User: The target is the bacterial ParE toxin of the type II toxin-antitoxin system parDE.

Target sequence: MGSENRIFTVVISEEAAQMLVSHARFLAQVSEAAAARLIEDFQSMAKSLEQFPERNPSLIDPLITPGKYRKLLLERYLLIYQIKGSVVCMDAIVNTRQNYGWLL

Starting antibody Fv, numbered sequentially along each chain: VH: EVQLVQSGAEVKKPGESLKISCKGSGYDFERLETGWVRQMPGKGLEWMGDIIAAASQITYSEKFKVQVTISADKSISTAYLQWSSLKASDTAMYYCAREFFLGLREDFEGIDYWGQGTLVTVSS VL: DIVMTQTPLSLSVTPGQPASISCRSSQSLVDFYGNTYLHWYLQKPGQSPQLLIYKLSNRASGVPDRFSGSGSGTDFTLKISRVEAEDVGVYYCSQDLHFPVTFGQGTKVEIK

Folding the sequences together gives this model.
């Protein structure tokens, strides 16, 4: 008897939530449907981290402490998070076409 | 019919400025990305950067970030690639191409239509 | 930057015979939903590149079904079931999941 399928509490930081809103507003200038899908995809990505969050690769960047962050990629967006005990902290959502190391 | 039509070939000297153009038609130019790709003589393809005019978002490959300026005039569906001071090493074929911004599962991905290319020759 | 490595760099094929081009990426090209952002382009002699295969295995409009793409997260293959004279040119794989967009070195395909 063990915790084979350990369940994590997923939280979003205020900073990451503001980033999501900003990306959605930007996308709405191009396509309202794309903005809506970004919100849906973010929710799905967050839900997925409740299980096996360690399966995703570490974020490697010269400006970031090695091993601190993990990444989950969907098209042009990168979800950056940490695992702290039984909690997954979603710290940033960035456009992959940005230099995002300075944001963390 | 989707088309990207580029300005004509250029012969320049080192130190001169140059601005080449790419006019998109047959699609919503300002809401799709227009990218620039360099091909040096006898070499492969190098992505330089792109622009999405509706949001005034310009992205550069790090290699080209300080070498060129990308811009667009959405009123005439035209993207530009510009050098302030050309070098002989800038001699290449330059393609513009249509890209998809955040292709959410239902859009094409990749670079689906290419301009005819603009040959830039820089010699002393 | 994601390195895209093509093999072979040159290929000489008897007309009507199959051809296979390999492309390997330095990182996985698979996103959250399992989409693979690997594309193939053909540049015929004297022409602009043209999209051949997008997102691993989807043929672009007008591309004959003798072209097929397959692969895993980092190892990819373009196959031509029967090479024709019009297939000559340089084939490039490309990825656009990771910034910046990168291309393989190209594989020149010739008819012998």

Advisor: All structures and binding outcomes here are computational predictions, and none has been measured.

User: Would heavy F101Y and E109M with light F32D and L97Q be an affinity-maturing step?

Advisor: No, predicted affinity erodes sharply. In the starting design, light F32 nestles among target S44, M45, S48, L72 and L74, light L97 rests on target L73 and E75, and heavy F101 meets target F26 and L27. Heavy E109 has no steady partner. The variant yields no reliable pose. Putting a charged aspartate into a largely greasy pocket is a plausible cause, but the replacements are not tested separately.

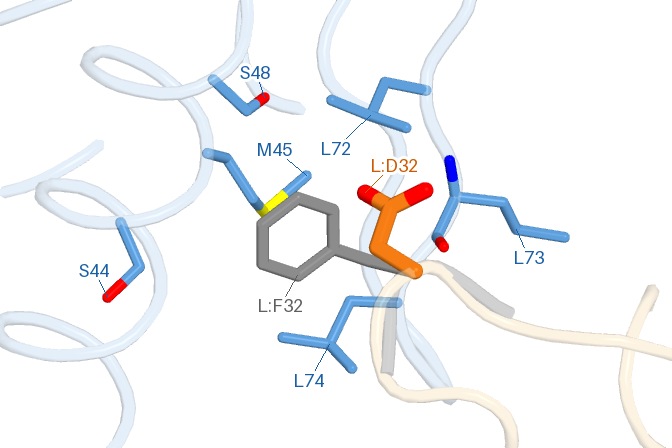
Light F32D, overlaid on the starting pose, with the old side chain gray, the new one orange and target S44, M45, S48 and L72 to L74 blue. The close-ups each come from a single predicted structure, whose polar contacts are dashed; only those that persist from model to model count as bonds in the text.

User: True or false: light Y33K with H98F strengthens binding.

Advisor: True, predicted binding improves, making this the best design so far. Light Y33 hydrogen-bonds to target D41, whereas lysine forms salt bridges with target D41 and E75 and still lies against L74. Light F98 settles onto target L73, which histidine only grazes. Better charge matching and hydrophobic contact may both help, even though the salt bridges from heavy E99 and R105 disappear.

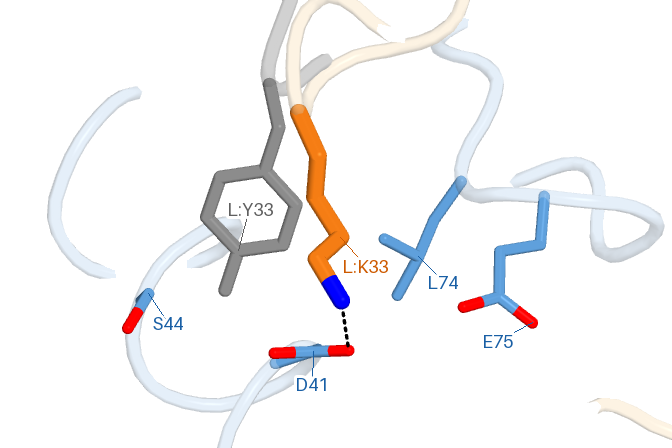
Light Y33K with target D41, S44, L74 and E75.

User: What are heavy T59S and F101Y with light F98L likely to do to binding?

Advisor: Likely diminish it, according to the prediction. Heavy T59 hydrogen-bonds to target R97, and heavy F101 now lies against target R76 with a backbone hydrogen bond. Serine and tyrosine only brush those arginines. Light L98 keeps target L73 and adds T96, so the heavy replacements look the more probable cause.

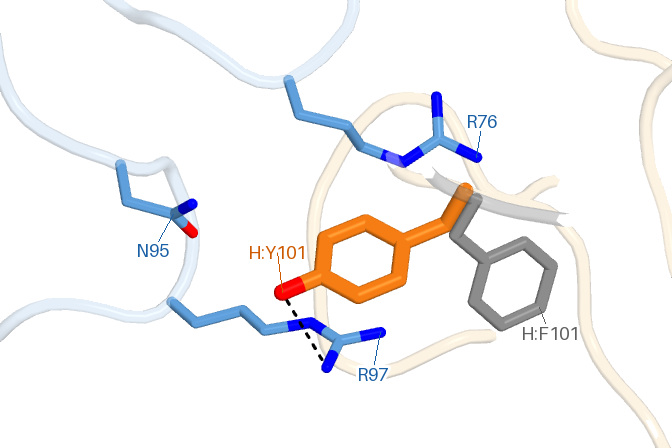
Heavy F101Y with target R76, N95 and R97.

User: Do heavy R31K, Q57E and G103E push affinity up or down?

Advisor: Neither direction, the modelling suggests, so they are not kept. Heavy K31 and E57 preserve the contacts with target V30 and F26, respectively. Heavy E103 gives up glycine's backbone hydrogen bond to target R37 and merely skims the nearby surface, with no clear net cost.

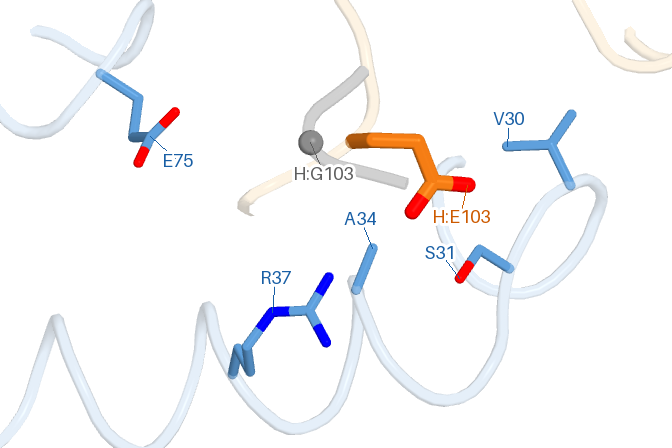
Heavy G103E with target V30, S31, A34, R37 and E75.

User: How would binding shift if the binder took on heavy E109T?

Advisor: It is predicted to strengthen, and this becomes the best design so far. Heavy E109, by now in a salt bridge with target R76, gives way to a threonine that hydrogen-bonds to the same arginine. The contacts alone don't explain the gain. Perhaps a small neutral partner fits better at an arginine that the acidic light D96 also engages.

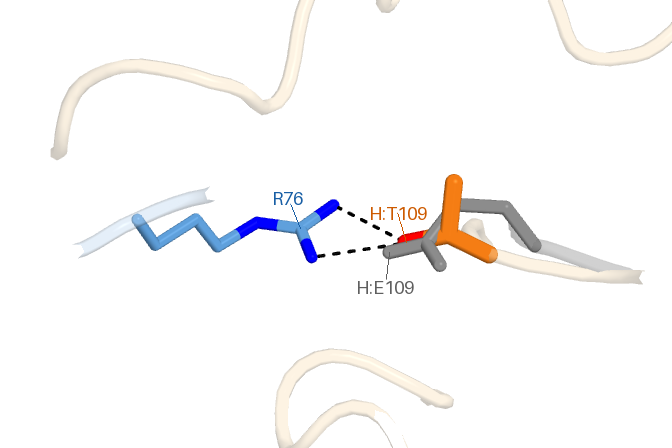
Heavy E109T with target R76.

User: Verdict on light D31R with D96Y?

Advisor: Strongly detrimental to predicted binding. Light D31 hydrogen-bonds to the backbone of target E75, and light D96 forms a salt bridge with target R76. Without these aspartates, no dependable complex emerges. Removing negative charge and adding bulk probably suits this target loop poorly.

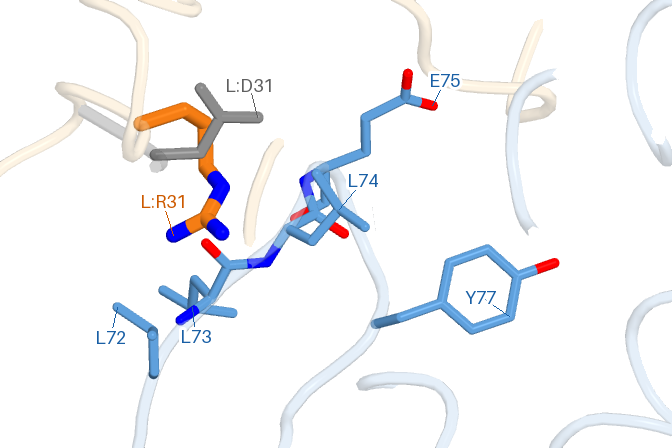
Light D31R, overlaid on the earlier pose, with target L72 to E75 and Y77.

User: Would heavy E99D count as affinity-maturing?

Advisor: No, it erodes predicted affinity. Heavy E99 has no steady target contact, while the shorter aspartate forms salt bridges with target R76 and R97. However, heavy T59 loses its hold on target R97, and heavy F101 no longer rests against target R76. The new charge pairs seem to come at the expense of more valuable contacts.

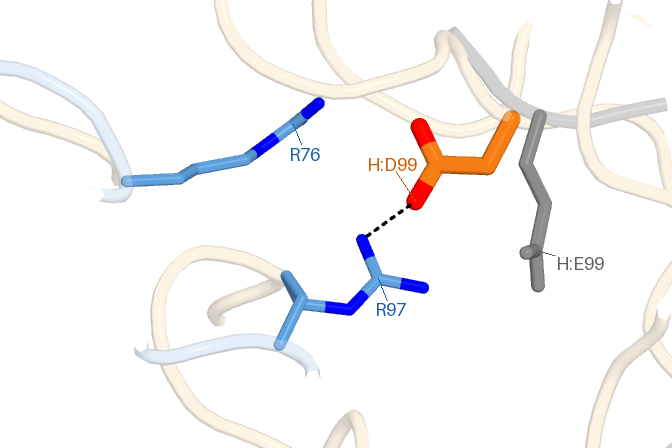
Heavy E99D with target R76 and R97.

User: True or false: heavy Q57V, F101Q and E106W with light K33N strengthen binding.

Advisor: False; predicted binding gets much weaker, and the variant cannot be placed with confidence. Heavy Q57 makes only glancing contact, but the other replacements remove the heavy F101 ring from target R76, the heavy E106 charge facing target R37, and the light K33 charge facing target D41 and E75. Any of these losses could contribute.

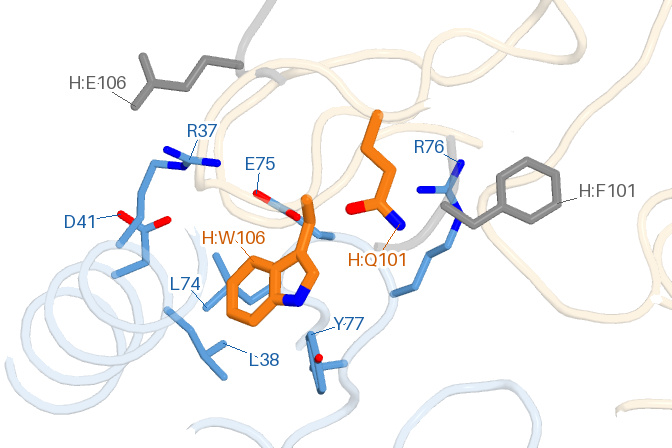
Heavy E106W and F101Q, overlaid on the earlier pose, with target residues including R37, D41, E75 and R76.

User: What are heavy G103L with light F32M and F99Q likely to do?

Advisor: Binding is expected to diminish. Light M32 stays in the phenylalanine's pocket but misses target S48. Light F99 covers target R76, T96 and R97, whereas glutamine keeps only R97. Heavy L103 trades a backbone hydrogen bond to target R37 for contact with L27 and V30. The broad aromatic rings may fit these surfaces better than flexible side chains do.

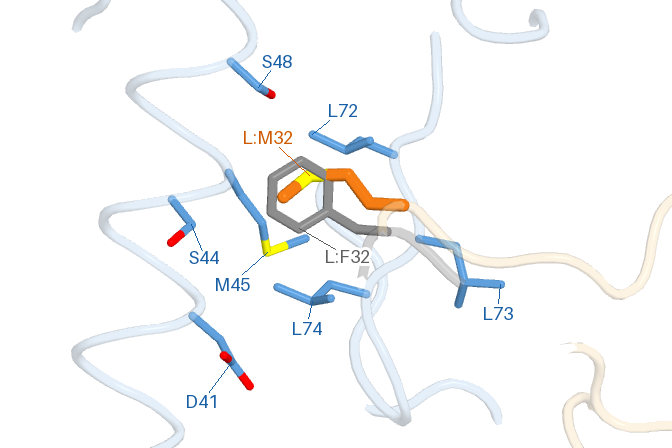
Light F32M with target D41, S44, M45, S48 and L72 to L74.

User: Does affinity go up or down with heavy R31K, G103S and E106S plus light Q27Y?

Advisor: Up, by prediction, and this step gives the best design so far. Heavy S103 keeps the backbone hydrogen bond to target R37 and adds a hydrogen bond to E75. Light Q27 only grazes target K71, while tyrosine lies against target L104. Light F98 also gains target Y100 and L104, and light F99 makes a backbone hydrogen bond to that Y100. Heavy K31 stays on target V30. Together, the gains appear to outweigh losing the salt bridge from heavy E106 to target R37.

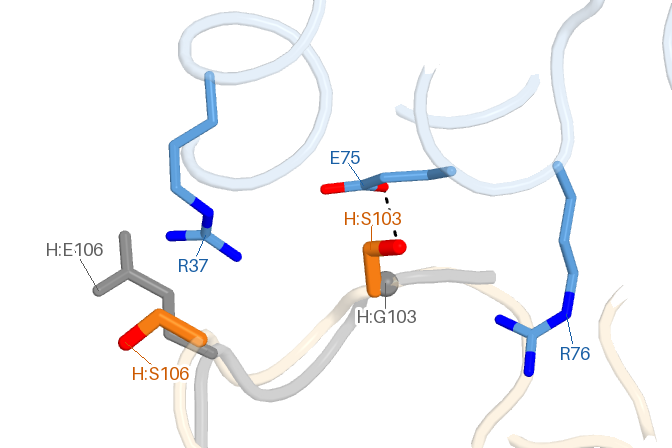
Heavy G103S and E106S with target R37, E75 and R76.

User: How would binding shift with light D31N and Y37E?

Advisor: It is predicted to weaken greatly, with no trustworthy pose. Light D31 lies along target L73 to E75, and light Y37 rests on target E75 and R76. Glutamate removes that ring and may repel target E75, though the asparagine could share the blame.

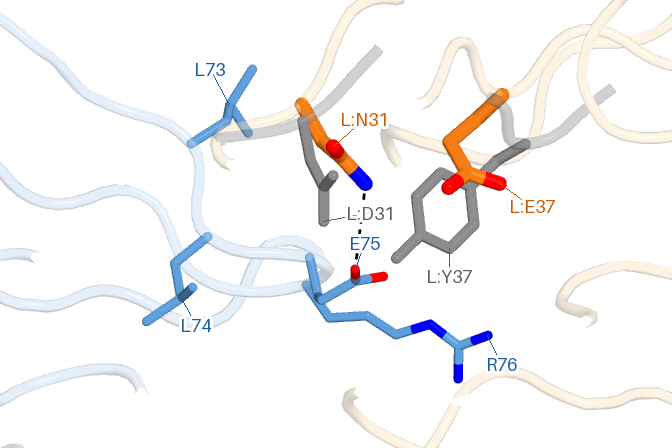
Light D31N and Y37E with target L73 to R76.

User: Verdict on heavy F101E with light L97Y and F99Y?

Advisor: Highly detrimental in the modelling. Heavy F101, light L97 and light F99 all press against target R76, and both light residues also reach target T96. The variant has no reliable placement, so its contacts are unknown. Larger light side chains may crowd this cluster, and glutamate may be a poor substitute for a ring even beside an arginine.

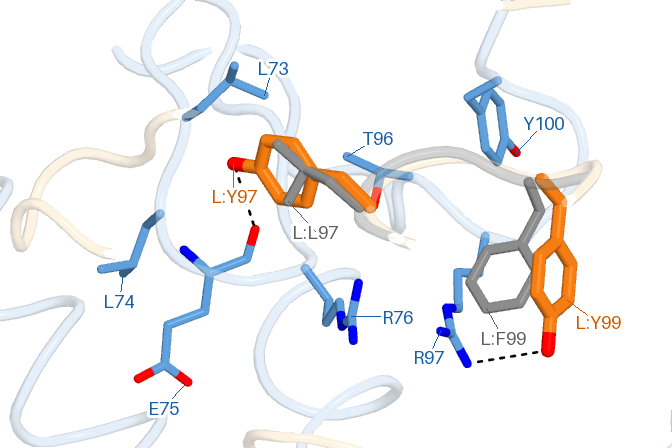
Light L97Y and F99Y with target L73 to R76, T96, R97 and Y100.

User: Would heavy R105K with light F32L and F98Y mature affinity?

Advisor: No, computed affinity falls steeply. Light L32 retains target L72 and L74 but no longer reaches M45 and S48 on the helix. Light Y98 loses target L73. Heavy R105 hardly contacts the target and lysine finds no steady partner, so poorer packing by the light chain is the likelier explanation.

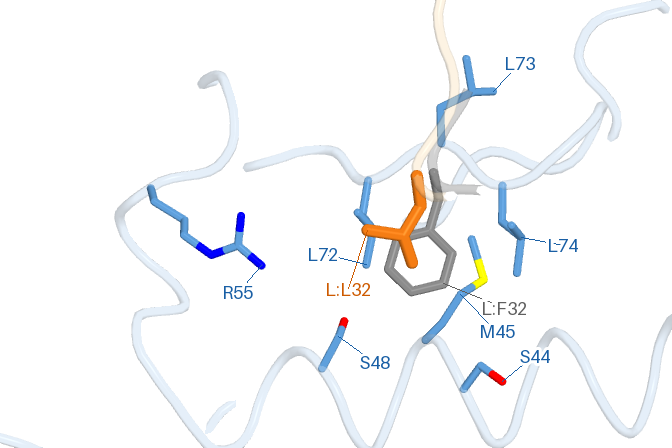
Light F32L with target S44, M45, S48, R55 and L72 to L74.

User: True or false: heavy Q57L with light F32W and F99V strengthens binding.

Advisor: False; modelled binding gets far weaker. Light W32 keeps the pocket contacts and adds a hydrogen bond to target S48, and heavy L57 stays on target F26. Light V99, however, loses target R76 and Y100, while heavy T59 and S103 lose their hydrogen bonds to target R97 and E75, respectively. Shrinking light F99 may be costly, but tryptophan could also be shifting the fit.

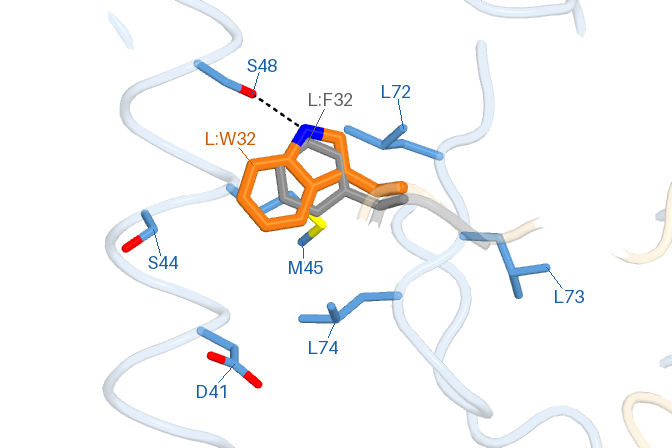
Light F32W with target D41, S44, M45, S48 and L72 to L74.

User: What are heavy K31R, F100D and S106E likely to do to binding?

Advisor: They are predicted to enhance it, and they are kept. Heavy R31 touches target V30 as lysine does, and also hydrogen-bonds to its backbone. Heavy E106 restores the salt bridge with target R37 that serine lacks. Heavy D100, like the phenylalanine, scarcely reaches target R76, so the contacts leave its role unclear.

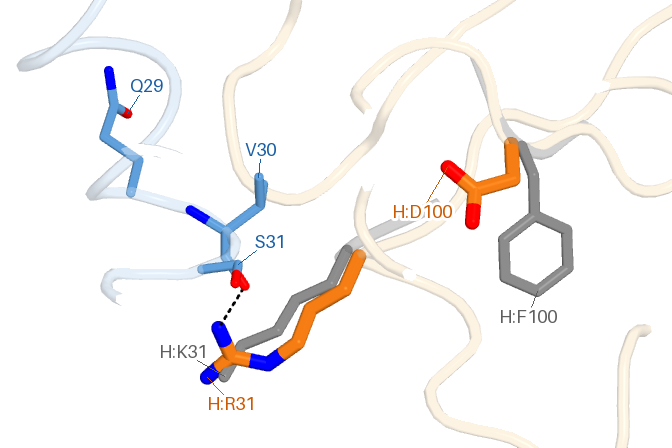
Heavy K31R and F100D with target Q29, V30 and S31.

User: Which design ranks best overall?

Advisor: The one from that step, with far better predicted binding than the start and a confidently modelled interface. It carries heavy F100D, G103S and E109T with light Q27Y, Y33K and H98F.

Its sequence: VH: EVQLVQSGAEVKKPGESLKISCKGSGYDFERLETGWVRQMPGKGLEWMGDIIAAASQITYSEKFKVQVTISADKSISTAYLQWSSLKASDTAMYYCAREDFLSLREDFTGIDYWGQGTLVTVSS VL: DIVMTQTPLSLSVTPGQPASISCRSSYSLVDFKGNTYLHWYLQKPGQSPQLLIYKLSNRASGVPDRFSGSGSGTDFTLKISRVEAEDVGVYYCSQDLFFPVTFGQGTKVEIK

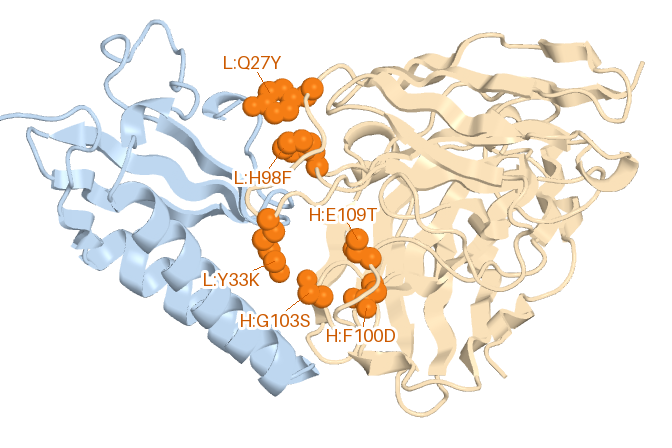
The whole final complex, with the target pale blue, the binder pale orange and side chains that differ from the start as orange spheres.

User: What does this target want from a binder?

Advisor: The predictions favor aromatic packing bordered by well-placed charges. In CDR-L1, that means light F32 spanning the pocket around target M45 and L74, light K33 facing target D41 and E75, and light D31 against the target E75 backbone. In CDR-L3, light F98 covers target L73, Y100 and L104, the last shared with light Y27.

Target R76 is best served by packing from heavy F101 and light Y37, L97 and F99, an acid at light D96 and a neutral hydrogen-bonding partner at heavy T109. Elsewhere in CDR-H3, the small, polar heavy S103 suits target E75, and the acidic heavy E106 suits target R37. Heavy E33, D50 and T59 hold target R97, while heavy R31 and L102 cover the target helix from F26 to V30.

The predictions disfavor replacing light F32, light F99 or heavy F101, or removing the light chain's interface charges, although that evidence comes from combined replacements. They also disfavor heavy E99D, whose extra salt bridges come with lost packing.